A Helical Minibinder Against a Ferritin-Like Diiron Protein

Target, a ferritin-like diiron domain-containing protein: MKKIQDELILLLNQALRLEHAARIQYLAHAEMLKGVNAEALIERLQEIASDEEKHEKTFRTLIGDYLGGEPTMELAVTHRAQELPAILDINLKGEKEAIDFYKQIYRKIVDNKDSFPYCFEALEHGVRHIILDEEEHVAELSLLIGK

Starting binder, 71 residues: GESAADRLFSAANLSYLESQLASIRRHPSAFRRRRRRKVARSIVSYFRGLNEKAGSKRALSLLDQMERLLR

The two are predicted to dock like this:
Amino acid sequence: MKKIQDELILLLNQALRLEHAARIQYLAHAEMLKGVNAEALIERLQEIASDEEKHEKTFRTLIGDYLGGEPTMELAVTHRAQELPAILDINLKGEKEAIDFYKQIYRKIVDNKDSFPYCFEALEHGVRHIILDEEEHVAELSLLIGK
Amino acid sequence: GESAADRLFSAANLSYLESQLASIRRHPSAFRRRRRRKVARSIVSYFRGLNEKAGSKRALSLLDQMERLLR
Repeated sequence: MKKIQDELILLLNQALRLEHAARIQYLAHAEMLKGVNAEALIERLQEIASDEEKHEKTFRTLIGDYLGGEPTMELAVTHRAQELPAILDINLKGEKEAIDFYKQIYRKIVDNKDSFPYCFEALEHGVRHIILDEEEHVAELSLLIGK
Repeated sequence: GESAADRLFSAANLSYLESQLASIRRHPSAFRRRRRRKVARSIVSYFRGLNEKAGSKRALSLLDQMERLLR
């Protein structure tokens, strides 16, 4: 029980590092597109960064309030991009990698339901909801790239 | 054929435009939605700006087709 809870805290903190990095990366990439006639894409990238901020709050609550862990202040690796096709490709790749990782966390929660008798639904719902948000980002970016 | 202007605009950017034009043609209802159409139009405008320096006629043709579909 404590071992599984500690393992989940480590995984959720890695997810939180990914969300910190994604939020900052989307905002920085939006700044690189400031100029003539890119405003709608810039606004959309800023909106996606706001979604990542909501994910940060959810992961912090799961780690701290529900599991008694310490939420990280660290960031995962960010990726530079200055041109529109690279910005879209890099962020699509990042969204897919996040989904793959968050699905591993999701599976760990579901497979260990008995270890979380009083917070399973919070853990399951919180992670699943974030996965759905990231899937919406993937669908949108895929259409804009032509994949 | 590929011209010097096409190489200056770059093969990667031309490939991107071809992929996006295909996506717009394949998903017309998705690109008629107001927000997505605005975002796609801003992508067209971005590449028109890049092509002002390169002068690729192939890029211009792709951009004109995309703009027509996004009206």

The site on the target is largely helical. It combines nonpolar residues, among them Leu41, Leu84, Pro85, Leu88, Leu143 and Leu144, with the charged Arg44 and Glu140 and a loop bearing Asn37. The binder meets it mainly through its second and fourth helices. All structures and outcomes here are a model's predictions, not laboratory measurements. Each mutant is built on and compared with the incumbent, the best design so far.

With R36F, in the binder's fourth helix, predicted binding is unchanged. Arginine lies against target Leu143, and phenylalanine keeps that contact while adding Glu140. The ring brings no net benefit, and the starting design stays.

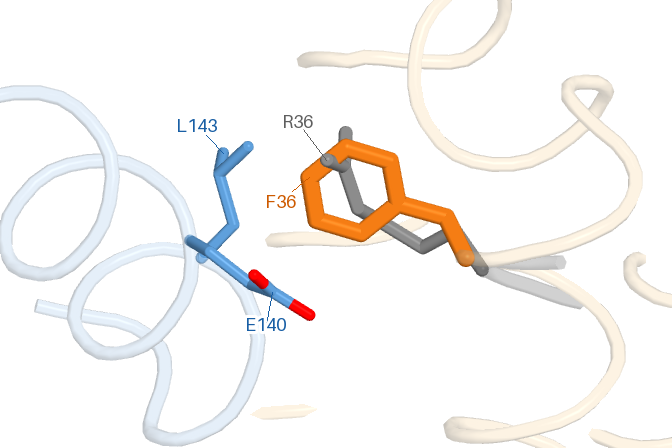
R36F beside target Glu140 and Leu143, with the old side chain gray, the new one orange and target residues blue. In every panel, a dashed line is a polar contact in that particular model; only those that persist from model to model count as bonds in the text.

R36L is more likely to bind, by the model. Leucine touches target Leu144 as well as Leu143, and binder Arg35 gains a salt bridge to target Glu140. Since phenylalanine gives no such improvement, the advantage probably lies in a branched shape that fits against both leucines. This mutant becomes the incumbent.

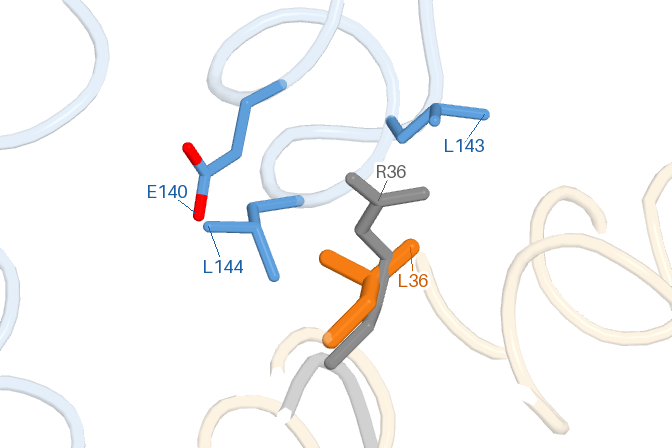
R36L with target Glu140, Leu143 and Leu144.

The pair A30D and S45P is strongly disfavored by the calculation. Binder Ala30 grazes target Leu143 and Ser45 rests on target Asn37, but the mutant cannot be placed with confidence. Proline may disrupt the fourth helix, or aspartate may sit poorly beside a leucine.

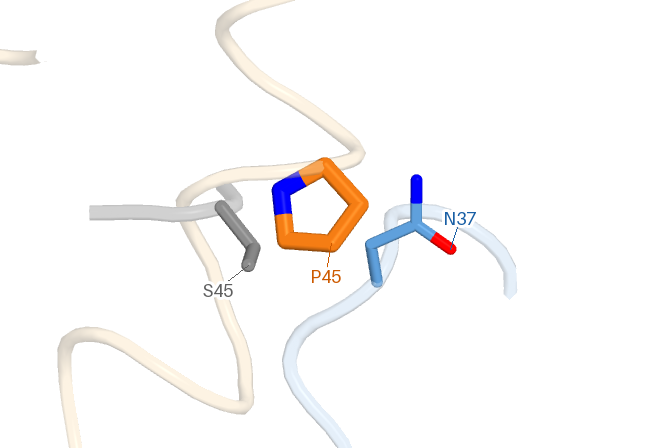
S45P near target Asn37, with the mutant superimposed on the earlier pose.

K57P leaves predicted affinity about where it was. Neither residue makes lasting contact with the target from this position in the fifth helix, which may explain why even proline is tolerated.

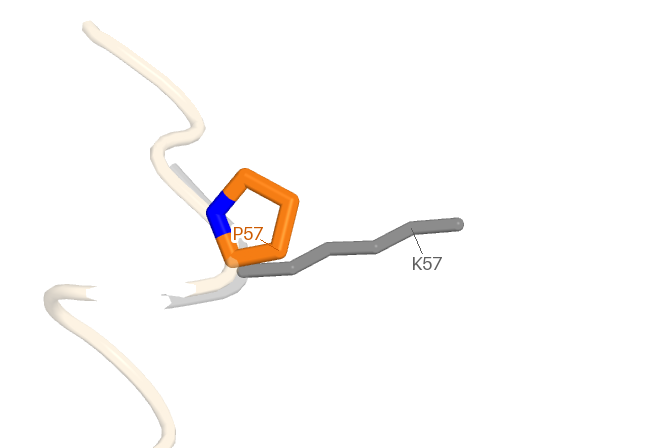
K57P, with no target residue near enough to draw.

Y16V with F31N is predicted to bind far worse. Binder Tyr16 covers target Pro85, Leu88 and Ile145 and hydrogen-bonds to the Leu144 backbone, while Phe31 lies on target Leu143. Without the two rings, the model finds no reliable binding arrangement. Lost nonpolar surface is a likely cause, though the share of each substitution is unknown.

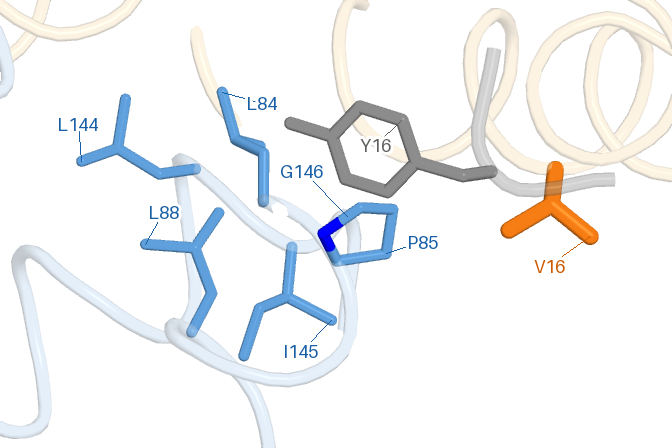
Y16V overlaid on the earlier pose, near target Pro85, Leu88, Leu144 and Ile145.

The calculation is indifferent to S45N. Serine sits against target Asn37, whereas asparagine only brushes it, suggesting that close side-chain packing here matters little.

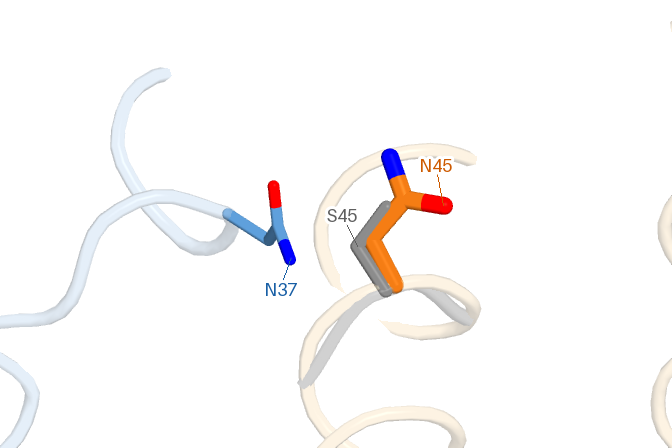
S45N beside target Asn37.

Predicted affinity increases with S19G and Q20L, both in the second helix. Glycine, like serine, skims target Ile145 and Gly146, and leucine takes over glutamine's contact with target Leu144. A nonpolar partner plausibly suits Leu144 better, but neither substitution is tested alone. Both enter the incumbent, despite the loss of the Arg35 salt bridge and of a hydrogen bond from binder Tyr46 to the target's Leu84 backbone.

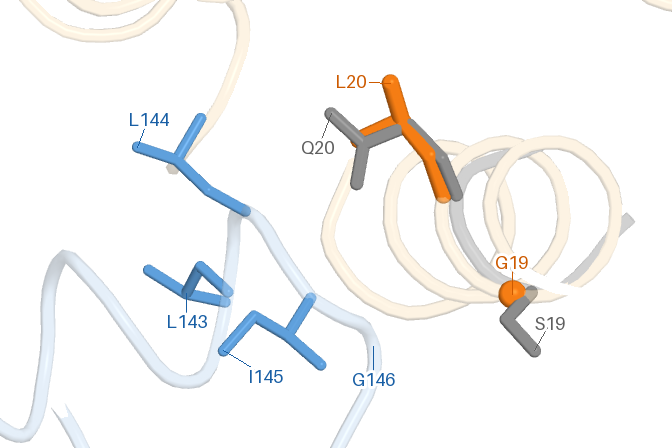
Q20L and S19G with target Leu143, Leu144, Ile145 and Gly146.

F31R reduces predicted binding. Arginine fails to hold the contact that phenylalanine makes with target Leu143, and binder Leu36 shifts from Leu143 and Leu144 toward Glu140. New contacts from binder Ser23 and Ala30 do not compensate. The ring appears to support the surrounding nonpolar packing as well as its own.

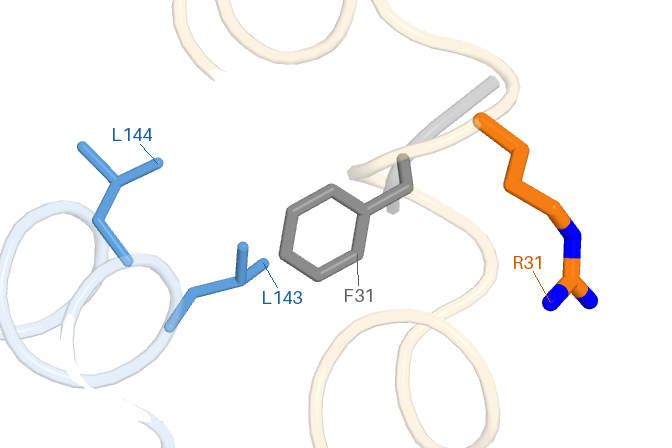
F31R near target Leu143 and Leu144.

K38I with Y46L, in the fourth helix, is much less likely to bind, by the model. Binder Lys38 touches target Ala40, a contact isoleucine loses. Tyr46 spreads across target Leu33, Val36, Ala38 and Leu84 and forms a backbone hydrogen bond with Asn37, whereas leucine retains only a faint touch on Ala38. The lost ring is the more obvious suspect, although the effects are not separated.

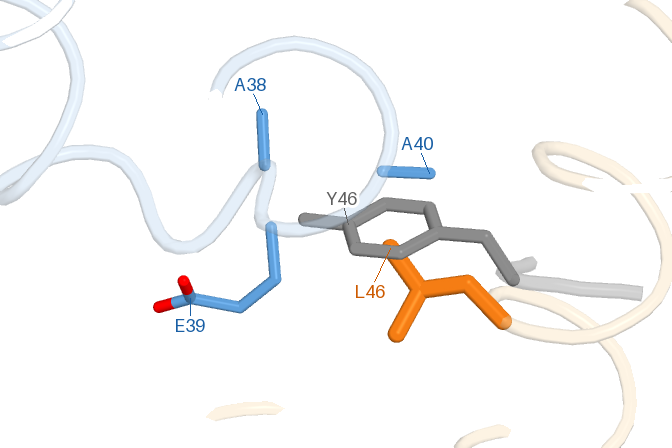
Y46L near target Ala38, Glu39 and Ala40, with the old binder superimposed on the new pose.

S45H with Y46F is predicted to bind worse. Histidine lies closer against target Asn37 than serine does and hydrogen-bonds to it through its backbone. Phenylalanine touches target Asn37, Ala38 and Leu84 but gives up tyrosine's contacts with Leu33 and Val36 and its backbone hydrogen bond. Those losses may outweigh the gains at Asn37.

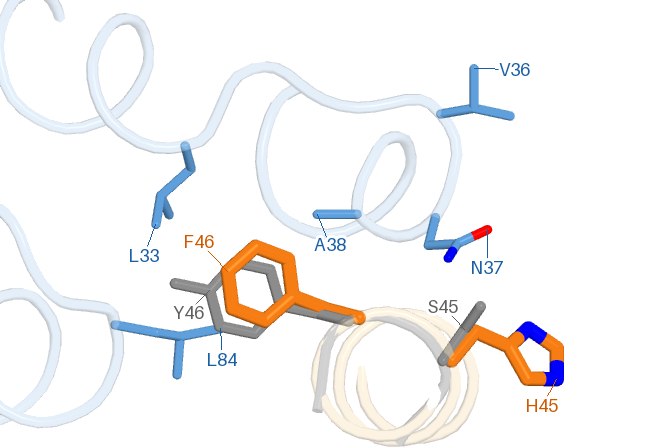
Y46F and S45H with target Leu33, Val36, Asn37, Ala38 and Leu84.

For R26K with R35H, predicted binding is essentially unchanged. Lysine loses the hydrogen bond from binder Arg26 to the target's Gly146 backbone. Histidine removes a positive charge from beside target Arg44 and hydrogen-bonds to Arg44 and Glu140. The effects may cancel, or both may be small.

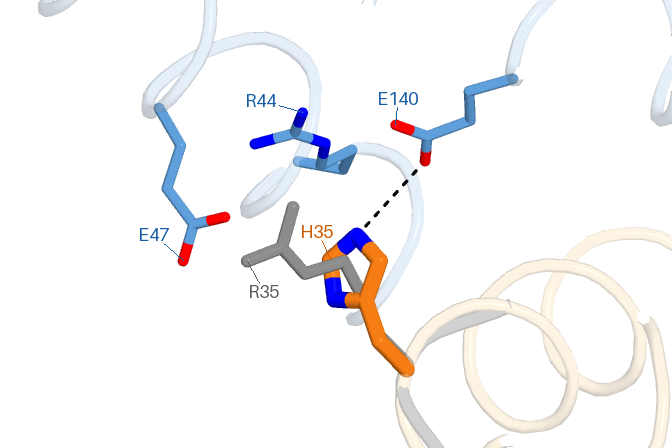
R35H with target Arg44, Glu47 and Glu140.

G49A is neither favored nor disfavored by the calculation. Glycine has no regular partner on the target, and the added methyl group just reaches Asn37. Binder Ser42 gains a hydrogen bond to that residue's backbone, with no evident benefit.

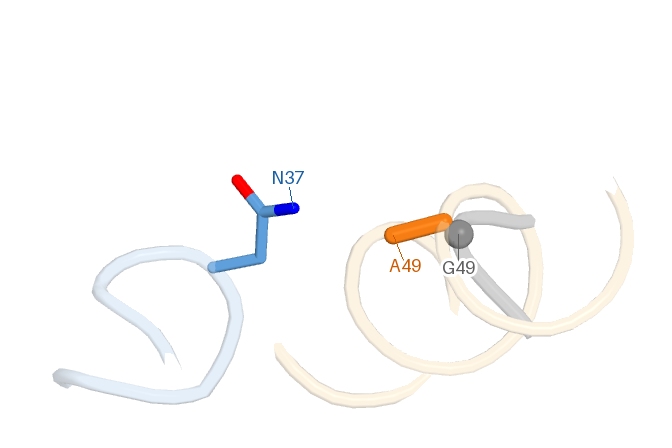
G49A beside target Asn37.

Predicted affinity decreases sharply with R26E and A40L. Glutamate loses the bond to target Gly146, but so does lysine in the neutral mutant above. Leucine presses on target Leu144, which binder Ala40 only grazes. Crowding at position 40 or the reversed charge at 26 could be responsible, and the contacts do not decide between them.

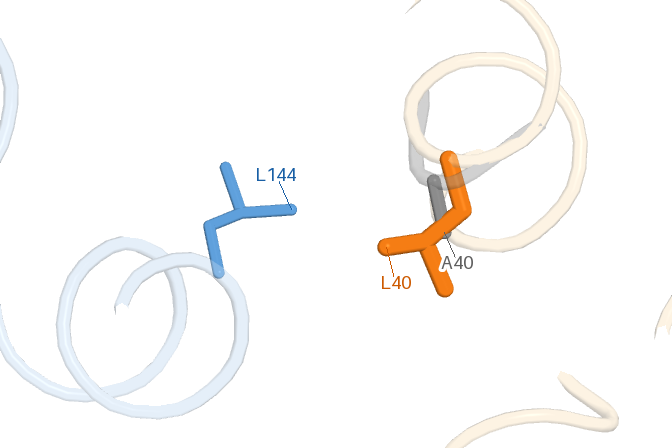
A40L against target Leu144.

I43L, in the fourth helix, is disfavored by the calculation. Both isomers touch target Leu84, but binder Tyr46 loses its contact with target Leu33. Moving the side-chain branch apparently disturbs the neighboring packing, even though size and polarity are conserved.

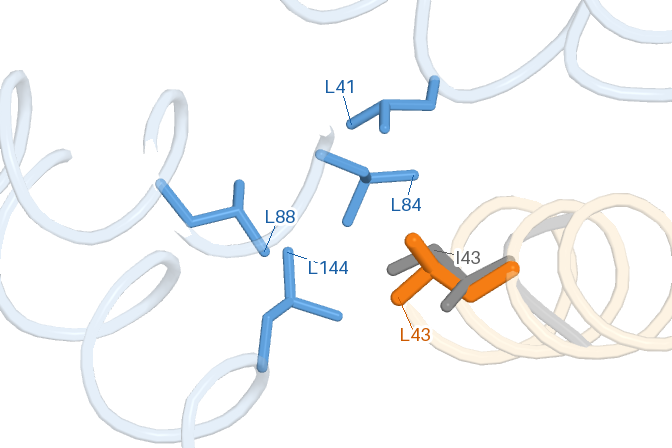
I43L among target Leu41, Leu84, Leu88 and Leu144.

V39I is about as likely to bind as the incumbent, by the model. The extra carbon finds no new partner, since both residues meet target Leu41, Arg44 and Leu144. Binder Arg35 regains its salt bridge to Glu140, while Ser42 loses a hydrogen bond to the Leu41 backbone.

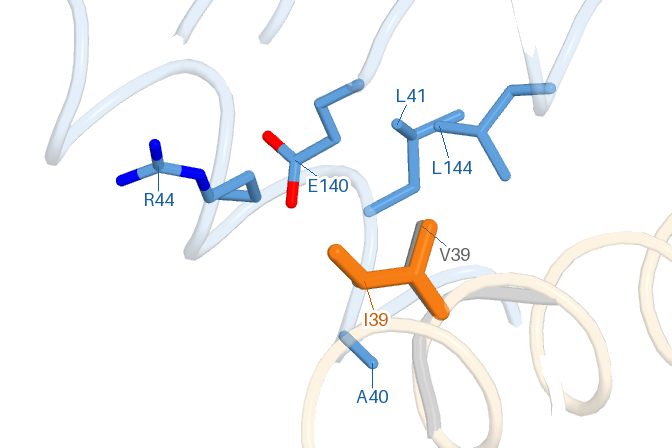
V39I with target Leu41, Arg44 and Leu144.

Predicted binding is improved by S10G with V39F. Binder position 10 lies in a loop and stays clear of the target with either residue. Phenylalanine keeps valine's partners and extends to target Ile48, which isoleucine does not reach. Among smaller shifts, the Arg35 salt bridge to Glu140 returns and binder Lys38 leaves target Ala40. Fuller packing by the ring is the likeliest explanation, though a contribution from glycine cannot be excluded. The incumbent takes both substitutions.

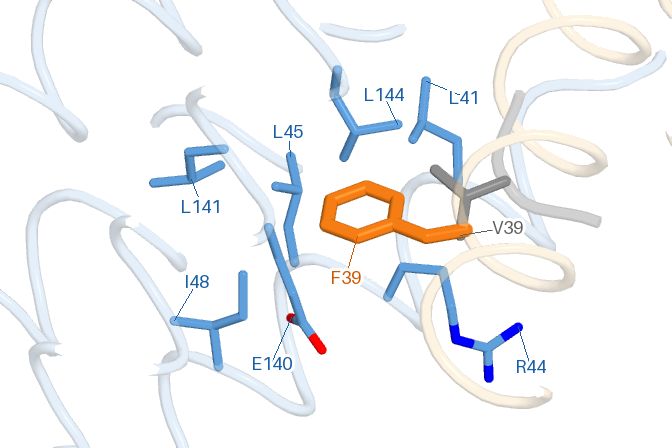
V39F with target Leu41, Arg44, Leu45, Ile48 and Leu144.

G55R makes no appreciable difference to predicted affinity. Neither glycine nor arginine engages the target from this binder loop, so the new charge has no evident partner there.

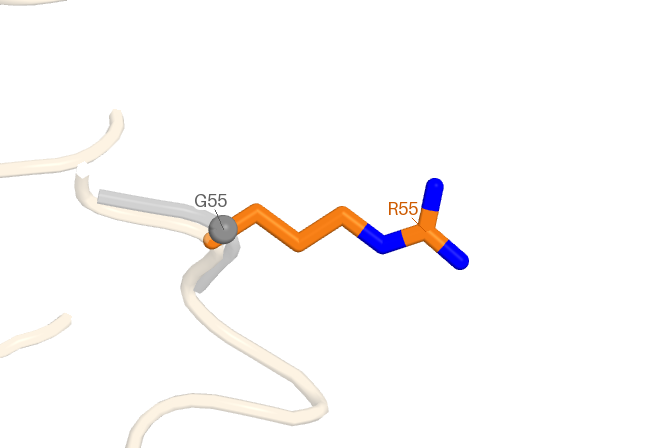
G55R, with no target residue within drawing range.

A40S with I43L is predicted to bind much worse. Serine grazes target Leu144 as alanine does, and leucine keeps isoleucine's contacts with target Leu41, Leu84 and Leu144, so the contacts do not explain the drop. I43L is already unfavorable alone in the previous incumbent, and a hydroxyl in these nonpolar surroundings may add to the cost.

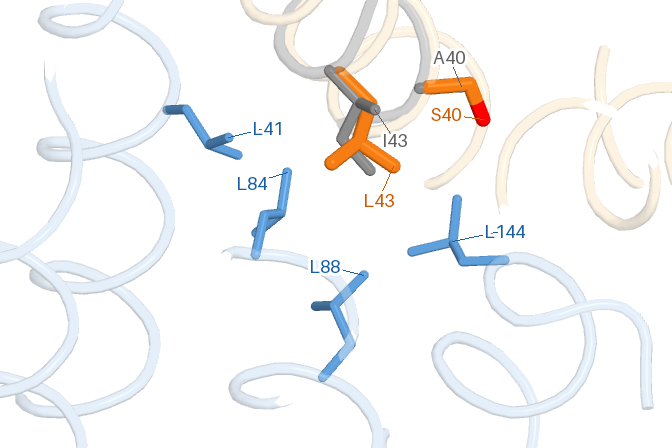
I43L and A40S with target Leu41, Leu84, Leu88 and Leu144.

The best design overall carries S10G, S19G, Q20L, R36L and V39F. It is predicted to bind far better than the starting binder, and its interface is modelled with confidence.

Final binder: GESAADRLFGAANLSYLEGLLASIRRHPSAFRRRRLRKFARSIVSYFRGLNEKAGSKRALSLLDQMERLLR

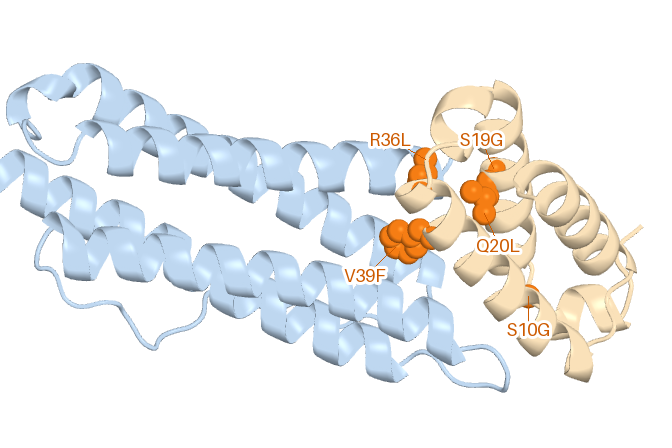
The final complex, with the target pale blue, the binder pale orange and the side chains changed from the start as orange spheres.

The predictions favor well-fitted nonpolar side chains around target Leu143 and Leu144. The binder supplies leucine at 36 and phenylalanine at 31, each supported by single substitutions. Leucine at 20 and a phenylalanine at 39 that reaches target Ile48 are also favored, though each arrives with a second change. Isoleucine is preferred to leucine at 43, against target Leu84. Tyrosines at 16 and 46, covering the Pro85 and Leu33 regions, appear worth keeping, on the evidence of paired substitutions. Polar contacts, such as those of binder positions 35 and 45, allow more variation, and changes away from the interface at 55 and 57 are neutral.

The calculations argue against trading the interface rings for small or polar residues. They also advise caution with proline in the fourth helix, acidic residues at 26 or 30, and replacement of binder Ala40, all of which occur only in strongly disfavored double mutants.